Interviewer: How does an antibody grip a surface where greasy side chains lie beside charged arginines? That is the problem at this site on a DUF6894 domain-containing protein.

The target sequence is: MTQVFFHCSNDDEILIDRRGTSVCDLSEARDHATRVMHALISAETEEDWRDWVLHVADDLDEEIFAVPFSSVLGPMH

The starting antibody Fv, numbered sequentially along each chain, is: VH: QVQLQQWGAGLLKPSETLSLTCAVYGGSFVVVTLSWIRQPPGKGLEWIGEIDFSGGTDYNPSLKSRVTMSVDTSKNQFSLKVSSVTAADTAVYFCARYDMFDIDSNVWGKGTTVTVSS VL: QSVLTQPPSASGTPGQRVSISCSGSSSNIGLVDVWWYQQLPGTAPKLLIFGNNQRPSGVPDRFSGSKSGTSASLAISGLRSEDEADYYCAAIDSDSNMTVFGTGTKVTVL

Co-folded model of the target and the binder:
């Protein structure tokens, strides 16, 4: 298992994951990233998430992969 | 400021079910982990379990067969049940909330004293 | 059944430096971040250190943390009477998938 961090950013702002999550592989990390994005998008905030990116990093702050929030947002609505 | 308020029955007989509730004020349930921790009199902290924002649960293996946690997001509440209690379950029970992105909103409730009579 | 081991007590006079060790294993401290909690008498624990060595807002910089291998340490410099409390380290243990707390250290200011 490896501890990974799910940071979110756009041009102006950053949300830094202060806890981290232990995952067994990349598939688990991608599933968790999707769940984080869905939770943020479904919140009652007024935030427009379309220009945000979720960055998955290891405990050395090296980026493993990144996922745009647009990838989980529907093309309509 | 995020605050937690706890309640539940504090005096139980052996074999009863402990039931505690914790309400979250001033904070959301978005990307949070909600946990219960207990502290027997004069002893250290023991993690009971946690539930995350996606409904995933992890329980202390030594308690897992007796523990159930749940969340009611419409009321901003989360709950702990511990079945078949004994004197060994006598402790102060704390709820805690950890926000993934806001370290300063990581807070614990004030605790609920639970006594299981002999 | 993993537990993080701490000395049961530590003491110093005002102005001194006190260090508290936290000994774990490769399945916890050797793999994940260490957190430290302060529990003042009669109160709930409060987060003191996260991410091995980072302080939340409002925690004075005389509190510092470090980690090496499977062990962690909390240091309190410039000891003050208000620092008299119980201190707990914590980490996730990957083998049991649970948070484990240290055995706790009572700090006494003389």
């Amino acid at each position: 298992m490896t501890q990974v961090f799910f940071h979110c950013s756009n041009d102006d702002e950053i949300l830094i994951d202060r806890r981290g999550t232990s995952v067994c592989d990349l598939s688990e990390a991608r599933d968790h990233a999707t769940r984080v994005m869905h939770a943020l998008i479904s919140a009652e905030t007024e935030e427009d998430w379309r220009d945000w990116v979720l960055h998955v990093a290891d405990d050395l702050d090296e980026e493993i992969f990144a996922v745009p929030f647009s990838s989980v947002l529907g093309p309509m609505h | 400021q995020v605050q937690l308020q706890q309640w539940g029955a504090g005096l139980l007989k052996p074999s009863e079910t402990l039931s505690l509730t914790c309400a979250v004020y001033g904070g959301s349930f978005v990307v949070v982990t909600l946990s219960w921790i207990r502290q027997p009199p004069g002893k250290g902290l023991e993690w009971i379990g946690e539930i995350d924002f996606s409904g995933g649960t992890d329980y202390n293996p030594s308690l897992k067969s007796r523990v159930t946690m749940s969340v009611d997001t419409s009321k901003n509440q989360f709950s702990l049940k511990v079945s078949s209690v004994t004197a060994a379950d006598t402790a102060v029970y704390f709820c805690a909330r950890y926000d993934m992105f806001d370290i300063d909103s990581n807070v614990w409730g004030k605790g609920t004293t639970v006594t299981v009579s002999s | 059944q993993s537990v993080l081991t701490q000395p049961p007590s530590a003491s110093g006079t005002p102005g001194q430096r006190v260090s508290i060790s936290c000994s774990g294993s490769s399945s916890n401290i050797g793999l994940v971040d260490v957190w430290w909690y302060q529990q003042l008498p009669g109160t709930a624990p409060k987060l003191l250190i996260f991410g091995n060595n980072q302080r939340p807002s409002g925690v004075p910089d005389r509190f510092s943390g470090s980690k090496s291998g499977t062990s962690a340490s909390l240091a309190i410099s410039g000891l003050r009477s208000e620092d008299e409390a119980d201190y707990y380290c914590a980490a996730i243990d990957s083998d049991s998938n649970m948070t484990v707390f240290g055995t706790g250290t009572k700090v006494t200011v003389l």

Designer: It has to cover nonpolar surface while giving polar groups partners to replace water. Nothing here is measured: structures and effects on binding are all model predictions.

Interviewer: Light-chain Ser94 rests against the target's Met1. What does S94T do?

Designer: It is predicted to destabilize the complex severely, leaving no reliable binding geometry. There may be too little room for threonine's extra methyl group.

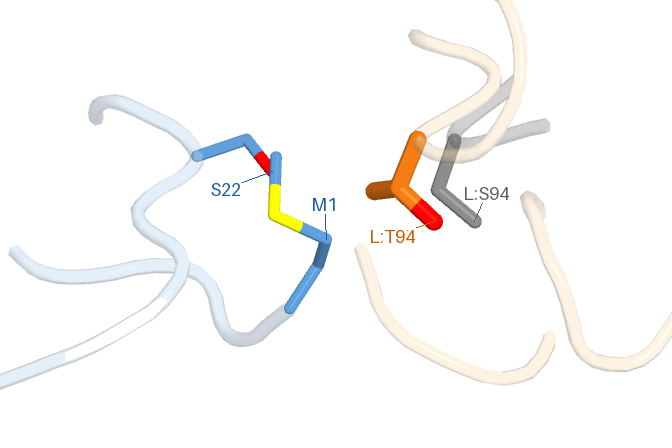
Light-chain S94T is shown near target Met1 and Ser22, with the old side chain gray, the new one orange and target residues blue. The close-ups each come from a single predicted structure, whose polar contacts are dashed; the text follows the consensus of the predictions, so the two can differ.

Interviewer: Heavy-chain Gly56 has no consistent target contact. What about G56I?

Designer: This mutant scores above the start and becomes the working design. Isoleucine lies against the target's Arg35, probably using the hydrocarbon stretch of that side chain, which glycine cannot reach.

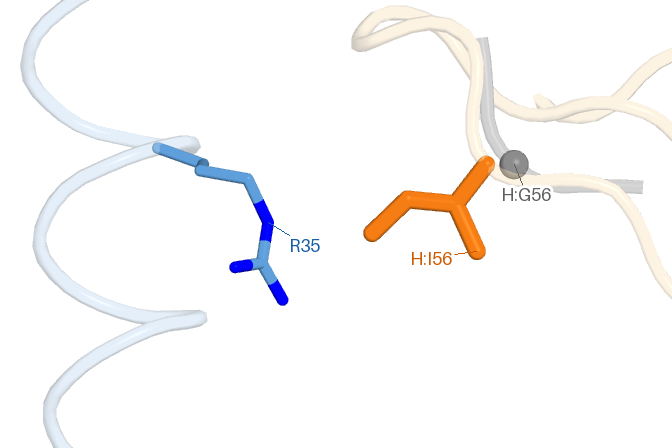
Heavy-chain G56I appears beside target Arg35.

Interviewer: Heavy-chain Phe53 covers the target's helical residues His32, Arg35, Val36 and Ala39. How does F53L fare?

Designer: It underperforms badly in silico and cannot be placed with confidence. Leucine is hydrophobic too, so the ring's broad, flat shape probably matters.

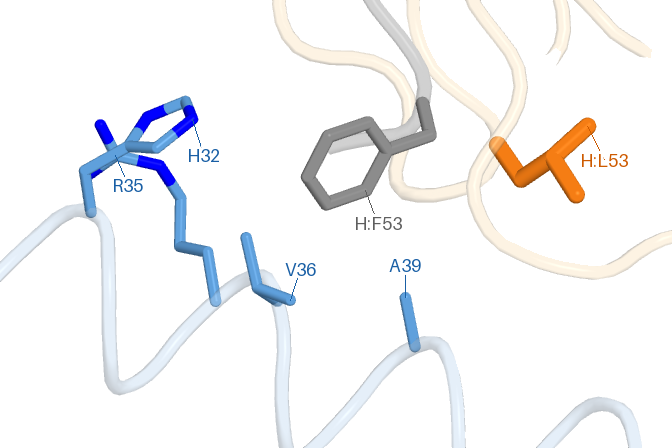
Heavy-chain F53L faces target His32, Arg35, Val36 and Ala39.

Interviewer: Consider heavy-chain V31I+I56L+F101L. Val31 touches target Leu40, Ile56 meets target Arg35, and Phe101 contacts target Leu15, Ile16, Asp17 and Leu40.

Designer: Together they are predicted to be strongly deleterious, with no dependable structure. All preserve hydrophobic character, which suggests a problem of shape, but no single change can be blamed.

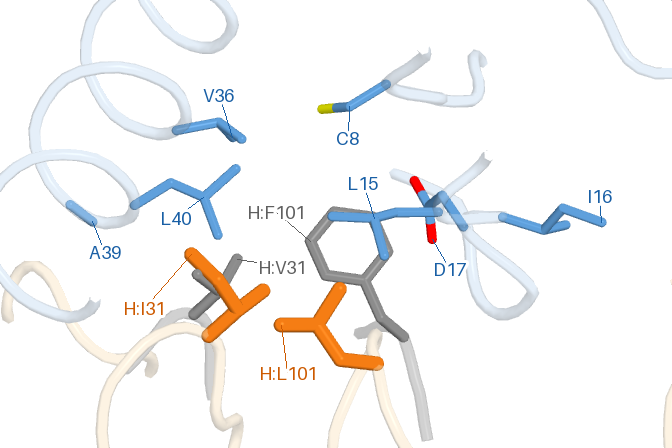
Heavy-chain V31I+F101L is drawn with target residues including Leu15, Ile16 and Leu40.

Interviewer: What about heavy-chain V30F+F101Q with light-chain S94F? Val30 sits against target Ala39, Leu40 and Ala43, while Phe101 and Ser94 have the partners already described.

Designer: The mutant scores far below the working design, and its contacts are uncertain. The added rings might crowd the interface, or glutamine might suit the greasy patch poorly.

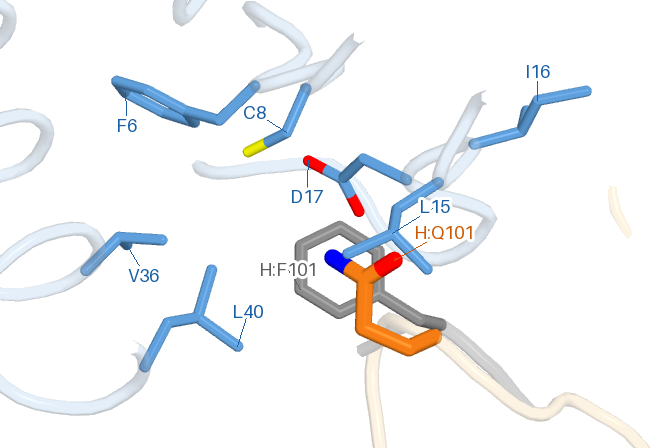
Heavy-chain F101Q is overlaid on the working design's pose near target Leu15, Ile16 and Leu40.

Interviewer: And heavy-chain V31F+I56E with light-chain S94V, at the contacts with target Leu40, Arg35 and Met1, respectively?

Designer: That is predicted to destabilize the complex greatly, and no clear arrangement emerges. Glutamate could in principle pair with arginine, but phenylalanine adds bulk and valine branches like the earlier threonine. Their effects cannot be separated.

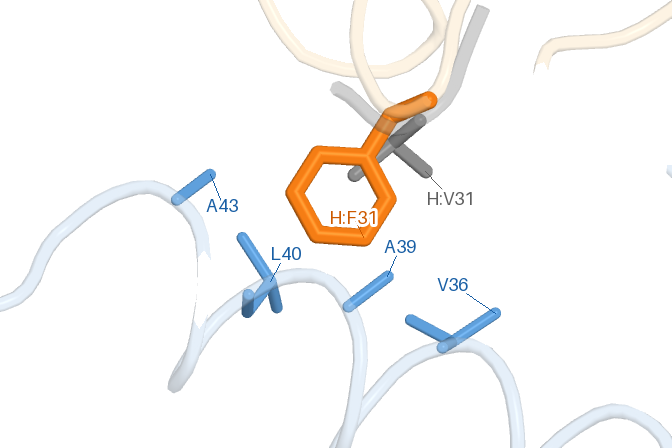
Heavy-chain V31F is shown with target Val36, Ala39, Leu40 and Ala43.

Interviewer: Back at the ring on the target's helix, what does heavy-chain F53Q do?

Designer: It scores far below the working design, without a trustworthy placement. Neither polar glutamine nor nonpolar leucine substitutes, which strengthens the case for aromatic packing.

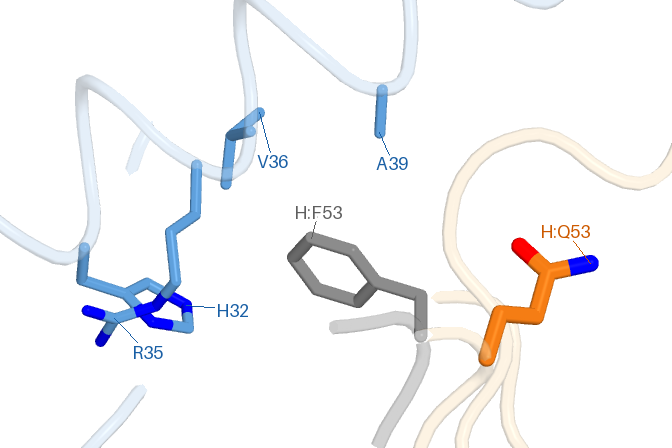
Heavy-chain F53Q is superimposed on the working design's pose beside target His32, Arg35, Val36 and Ala39.

Interviewer: Take heavy-chain S54G with light-chain V32L+D33P. Ser54 grazes target Arg35, Val32 brushes target Gln3 and Ser22, and Asp33 makes a backbone hydrogen bond to that Gln3.

Designer: The combination is predicted to be highly deleterious, with the binding mode unresolved. Proline lacks an amide hydrogen and restricts the backbone, while glycine loosens it, so either loop could be disturbed.

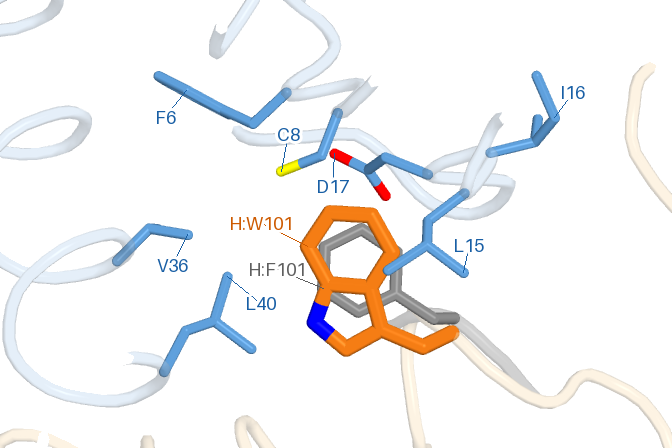
Light-chain V32L+D33P is laid over the working design's pose near target Thr2, Gln3, Phe5 and Ser22.

Interviewer: Suppose those light-chain neighbors of target Gln3 become V32T+D33S, alongside heavy-chain F101W at the target's Leu15 and Leu40 patch?

Designer: This mutant underperforms severely in silico and yields no credible interface. Tryptophan may be too large, though the light-chain changes could equally be responsible.

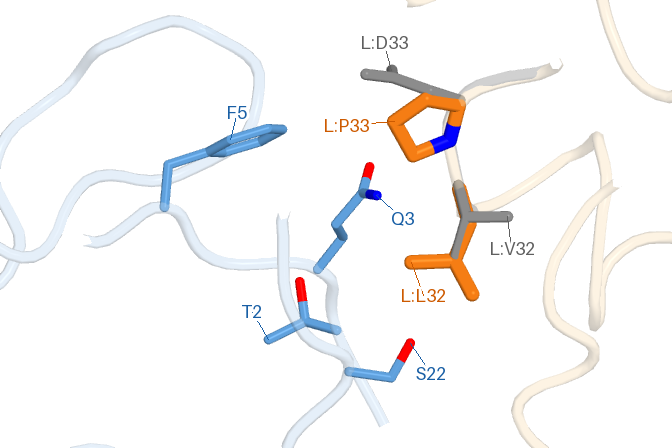
Heavy-chain F101W appears among target residues including Phe6, Leu15, Ile16 and Leu40.

Interviewer: What happens with heavy-chain V30D alone, where valine meets target Ala39, Leu40 and Ala43?

Designer: It is predicted to destabilize the complex sharply, and its position on the target is uncertain. Pressing a charge against nonpolar side chains probably costs hydration with nothing in return.

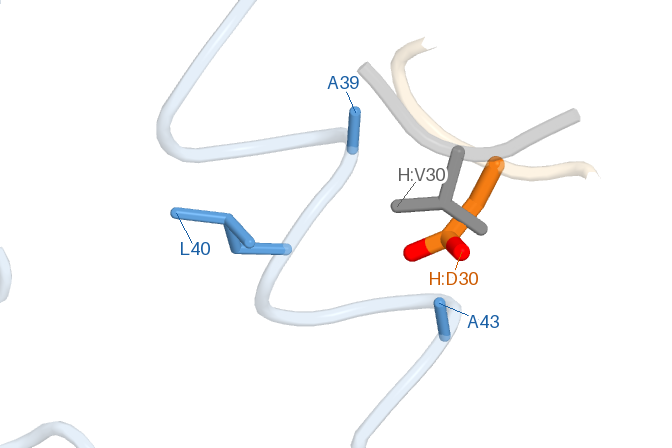
Heavy-chain V30D is mapped onto the working design's pose beside target Ala39, Leu40 and Ala43.

Interviewer: How about light-chain S94G, removing the side chain next to target Met1?

Designer: That is predicted to be neutral, so serine stays. Glycine only skims Met1, suggesting that this contact contributes little and that the position tolerates shrinking better than branching.

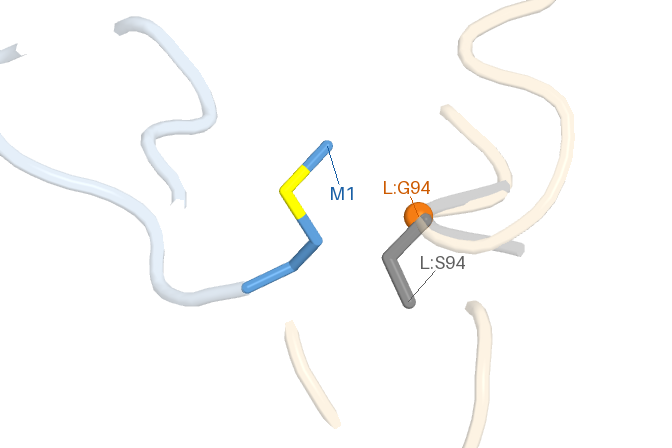
Light-chain S94G is drawn next to target Met1.

Interviewer: Heavy-chain Glu50 forms a salt bridge with target Arg19. What follows from E50Q?

Designer: The mutant scores far below the working design and has no convincing bound structure. Glutamine keeps roughly the same size, so the missing negative charge is the likely cause.

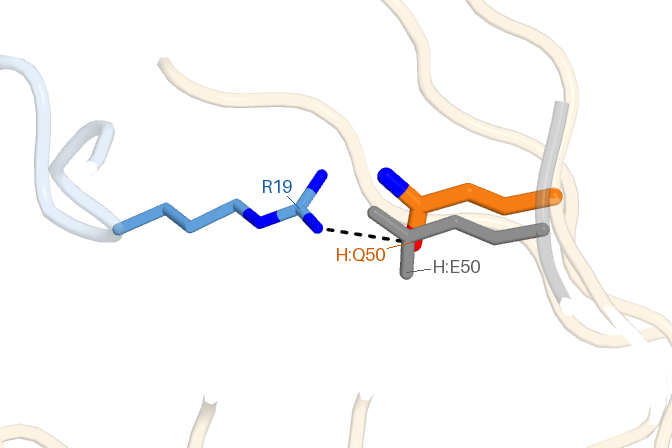
Heavy-chain E50Q is shown with target Arg19.

Interviewer: Heavy-chain Met100 nestles against target Phe6, Asp17 and Val36, and its backbone hydrogen-bonds to that of target Arg18. And M100L?

Designer: It underperforms in silico, though less drastically, and its contacts cannot be assigned reliably. Branched leucine may fit poorly where flexible methionine can bend into place.

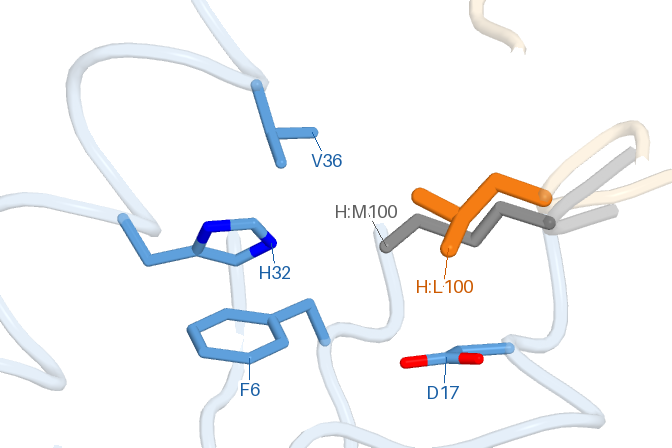
Heavy-chain M100L appears with target Phe6, Asp17, His32 and Val36.

Interviewer: Heavy-chain Thr33 both touches and hydrogen-bonds to target Arg19. What does T33Y do?

Designer: It is predicted to stabilize the complex greatly, and it joins the working design. Tyrosine keeps both interactions. Elsewhere, hydrogen bonds appear from heavy-chain Tyr98 to the backbone of target Arg18, from light-chain Gln54 to that arginine, and from light-chain Ser94 to target Ser22. Heavy-chain Met100 loses touch with target Val36. The ring plausibly gives Arg19 a broader surface to lie on, shifting the interface slightly.

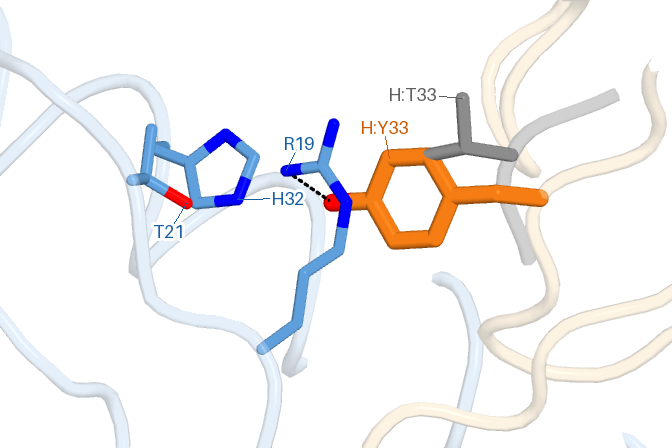
Heavy-chain T33Y is pictured with target Arg19, Thr21 and His32.

Interviewer: Heavy-chain Val30 now contacts target Leu40 and Ala43. How does V30A compare?

Designer: It scores about level with the working design, so valine remains. Alanine lightly touches those residues and target Ala39, while light-chain Ser94 loses its bond to target Ser22. Given the aspartate result, avoiding charge seems more important here than filling space.

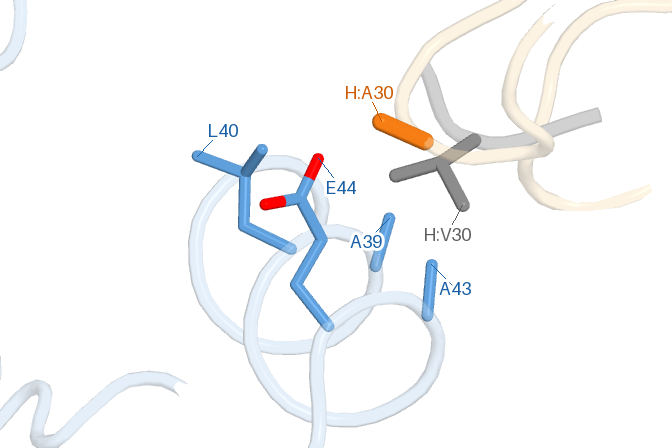
Heavy-chain V30A sits near target Ala39, Leu40, Ala43 and Glu44.

Interviewer: What about heavy-chain Y98A with light-chain L31A+V32F? Tyr98 bonds to the backbone of target Arg18 and leans on target Arg19. Leu31 meets target Met1, and Val32 meets target Gln3.

Designer: This mutant outperforms the working design in silico and replaces it. Heavy-chain Ala98 makes no lasting contact and light-chain Ala31 just reaches target Gln3, but light-chain Phe32 spreads across target Met1, Thr2, Gln3 and Ser22. Heavy-chain Met100 gains packing against target Phe6 and Val36, as does light-chain Asp33 against target Gln3. Heavy-chain Phe101 loses target Val36, and the hydrogen bonds from light-chain Gln54 and Ser94 disappear. The new ring may outweigh these losses, perhaps with the alanines making room, but no change is tested alone.

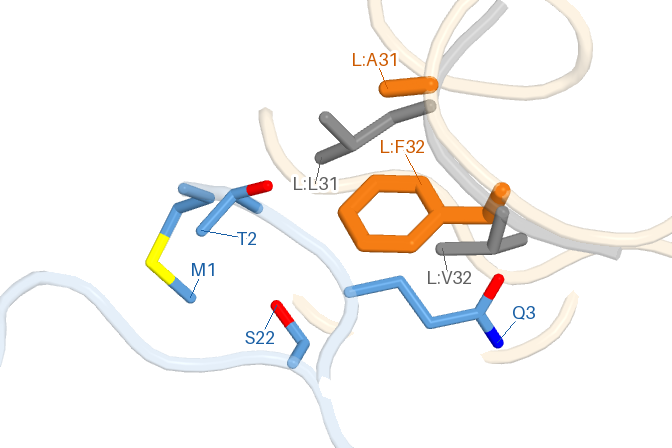
Light-chain L31A+V32F is shown with target Met1, Thr2, Gln3 and Ser22.

Interviewer: Which design comes out best overall?

Designer: That one, carrying heavy-chain T33Y+G56I+Y98A and light-chain L31A+V32F. It scores far above the start, and its interface is predicted with confidence.

Its sequence is: VH: QVQLQQWGAGLLKPSETLSLTCAVYGGSFVVVYLSWIRQPPGKGLEWIGEIDFSGITDYNPSLKSRVTMSVDTSKNQFSLKVSSVTAADTAVYFCARADMFDIDSNVWGKGTTVTVSS VL: QSVLTQPPSASGTPGQRVSISCSGSSSNIGAFDVWWYQQLPGTAPKLLIFGNNQRPSGVPDRFSGSKSGTSASLAISGLRSEDEADYYCAAIDSDSNMTVFGTGTKVTVL

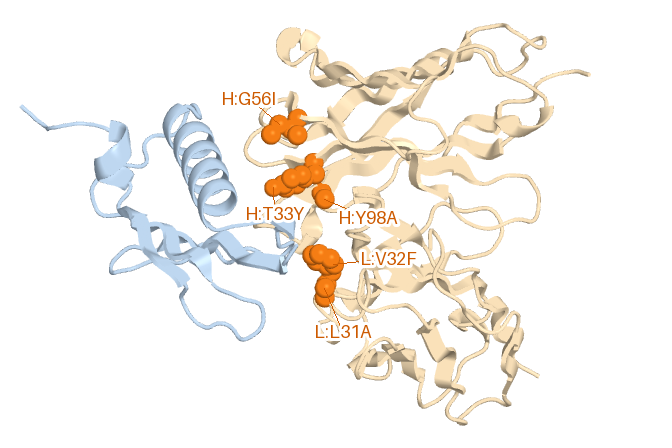
The whole final complex shows the target in pale blue and the binder in pale orange, with side chains that differ from the start as orange spheres.

Interviewer: So what does this target want from a binder?

Designer: Around target Arg19, the predictions favor a negative charge at heavy-chain 50 and tyrosine at heavy-chain 33. Along the target's helix, they favor heavy-chain Phe53 for its ring and Ile56 for its nonpolar reach, with flexible Met100 nearby. Heavy-chain Phe101 on the leucine patch and light-chain Phe32 at the target's N-terminus also look useful, although that evidence comes only from combined changes.

They also favor small side chains at two positions: valine or alanine at heavy-chain 30, and serine or glycine at light-chain 94. They argue against aspartate at the former, branching at the latter, and assuming that a chemically similar replacement will fit.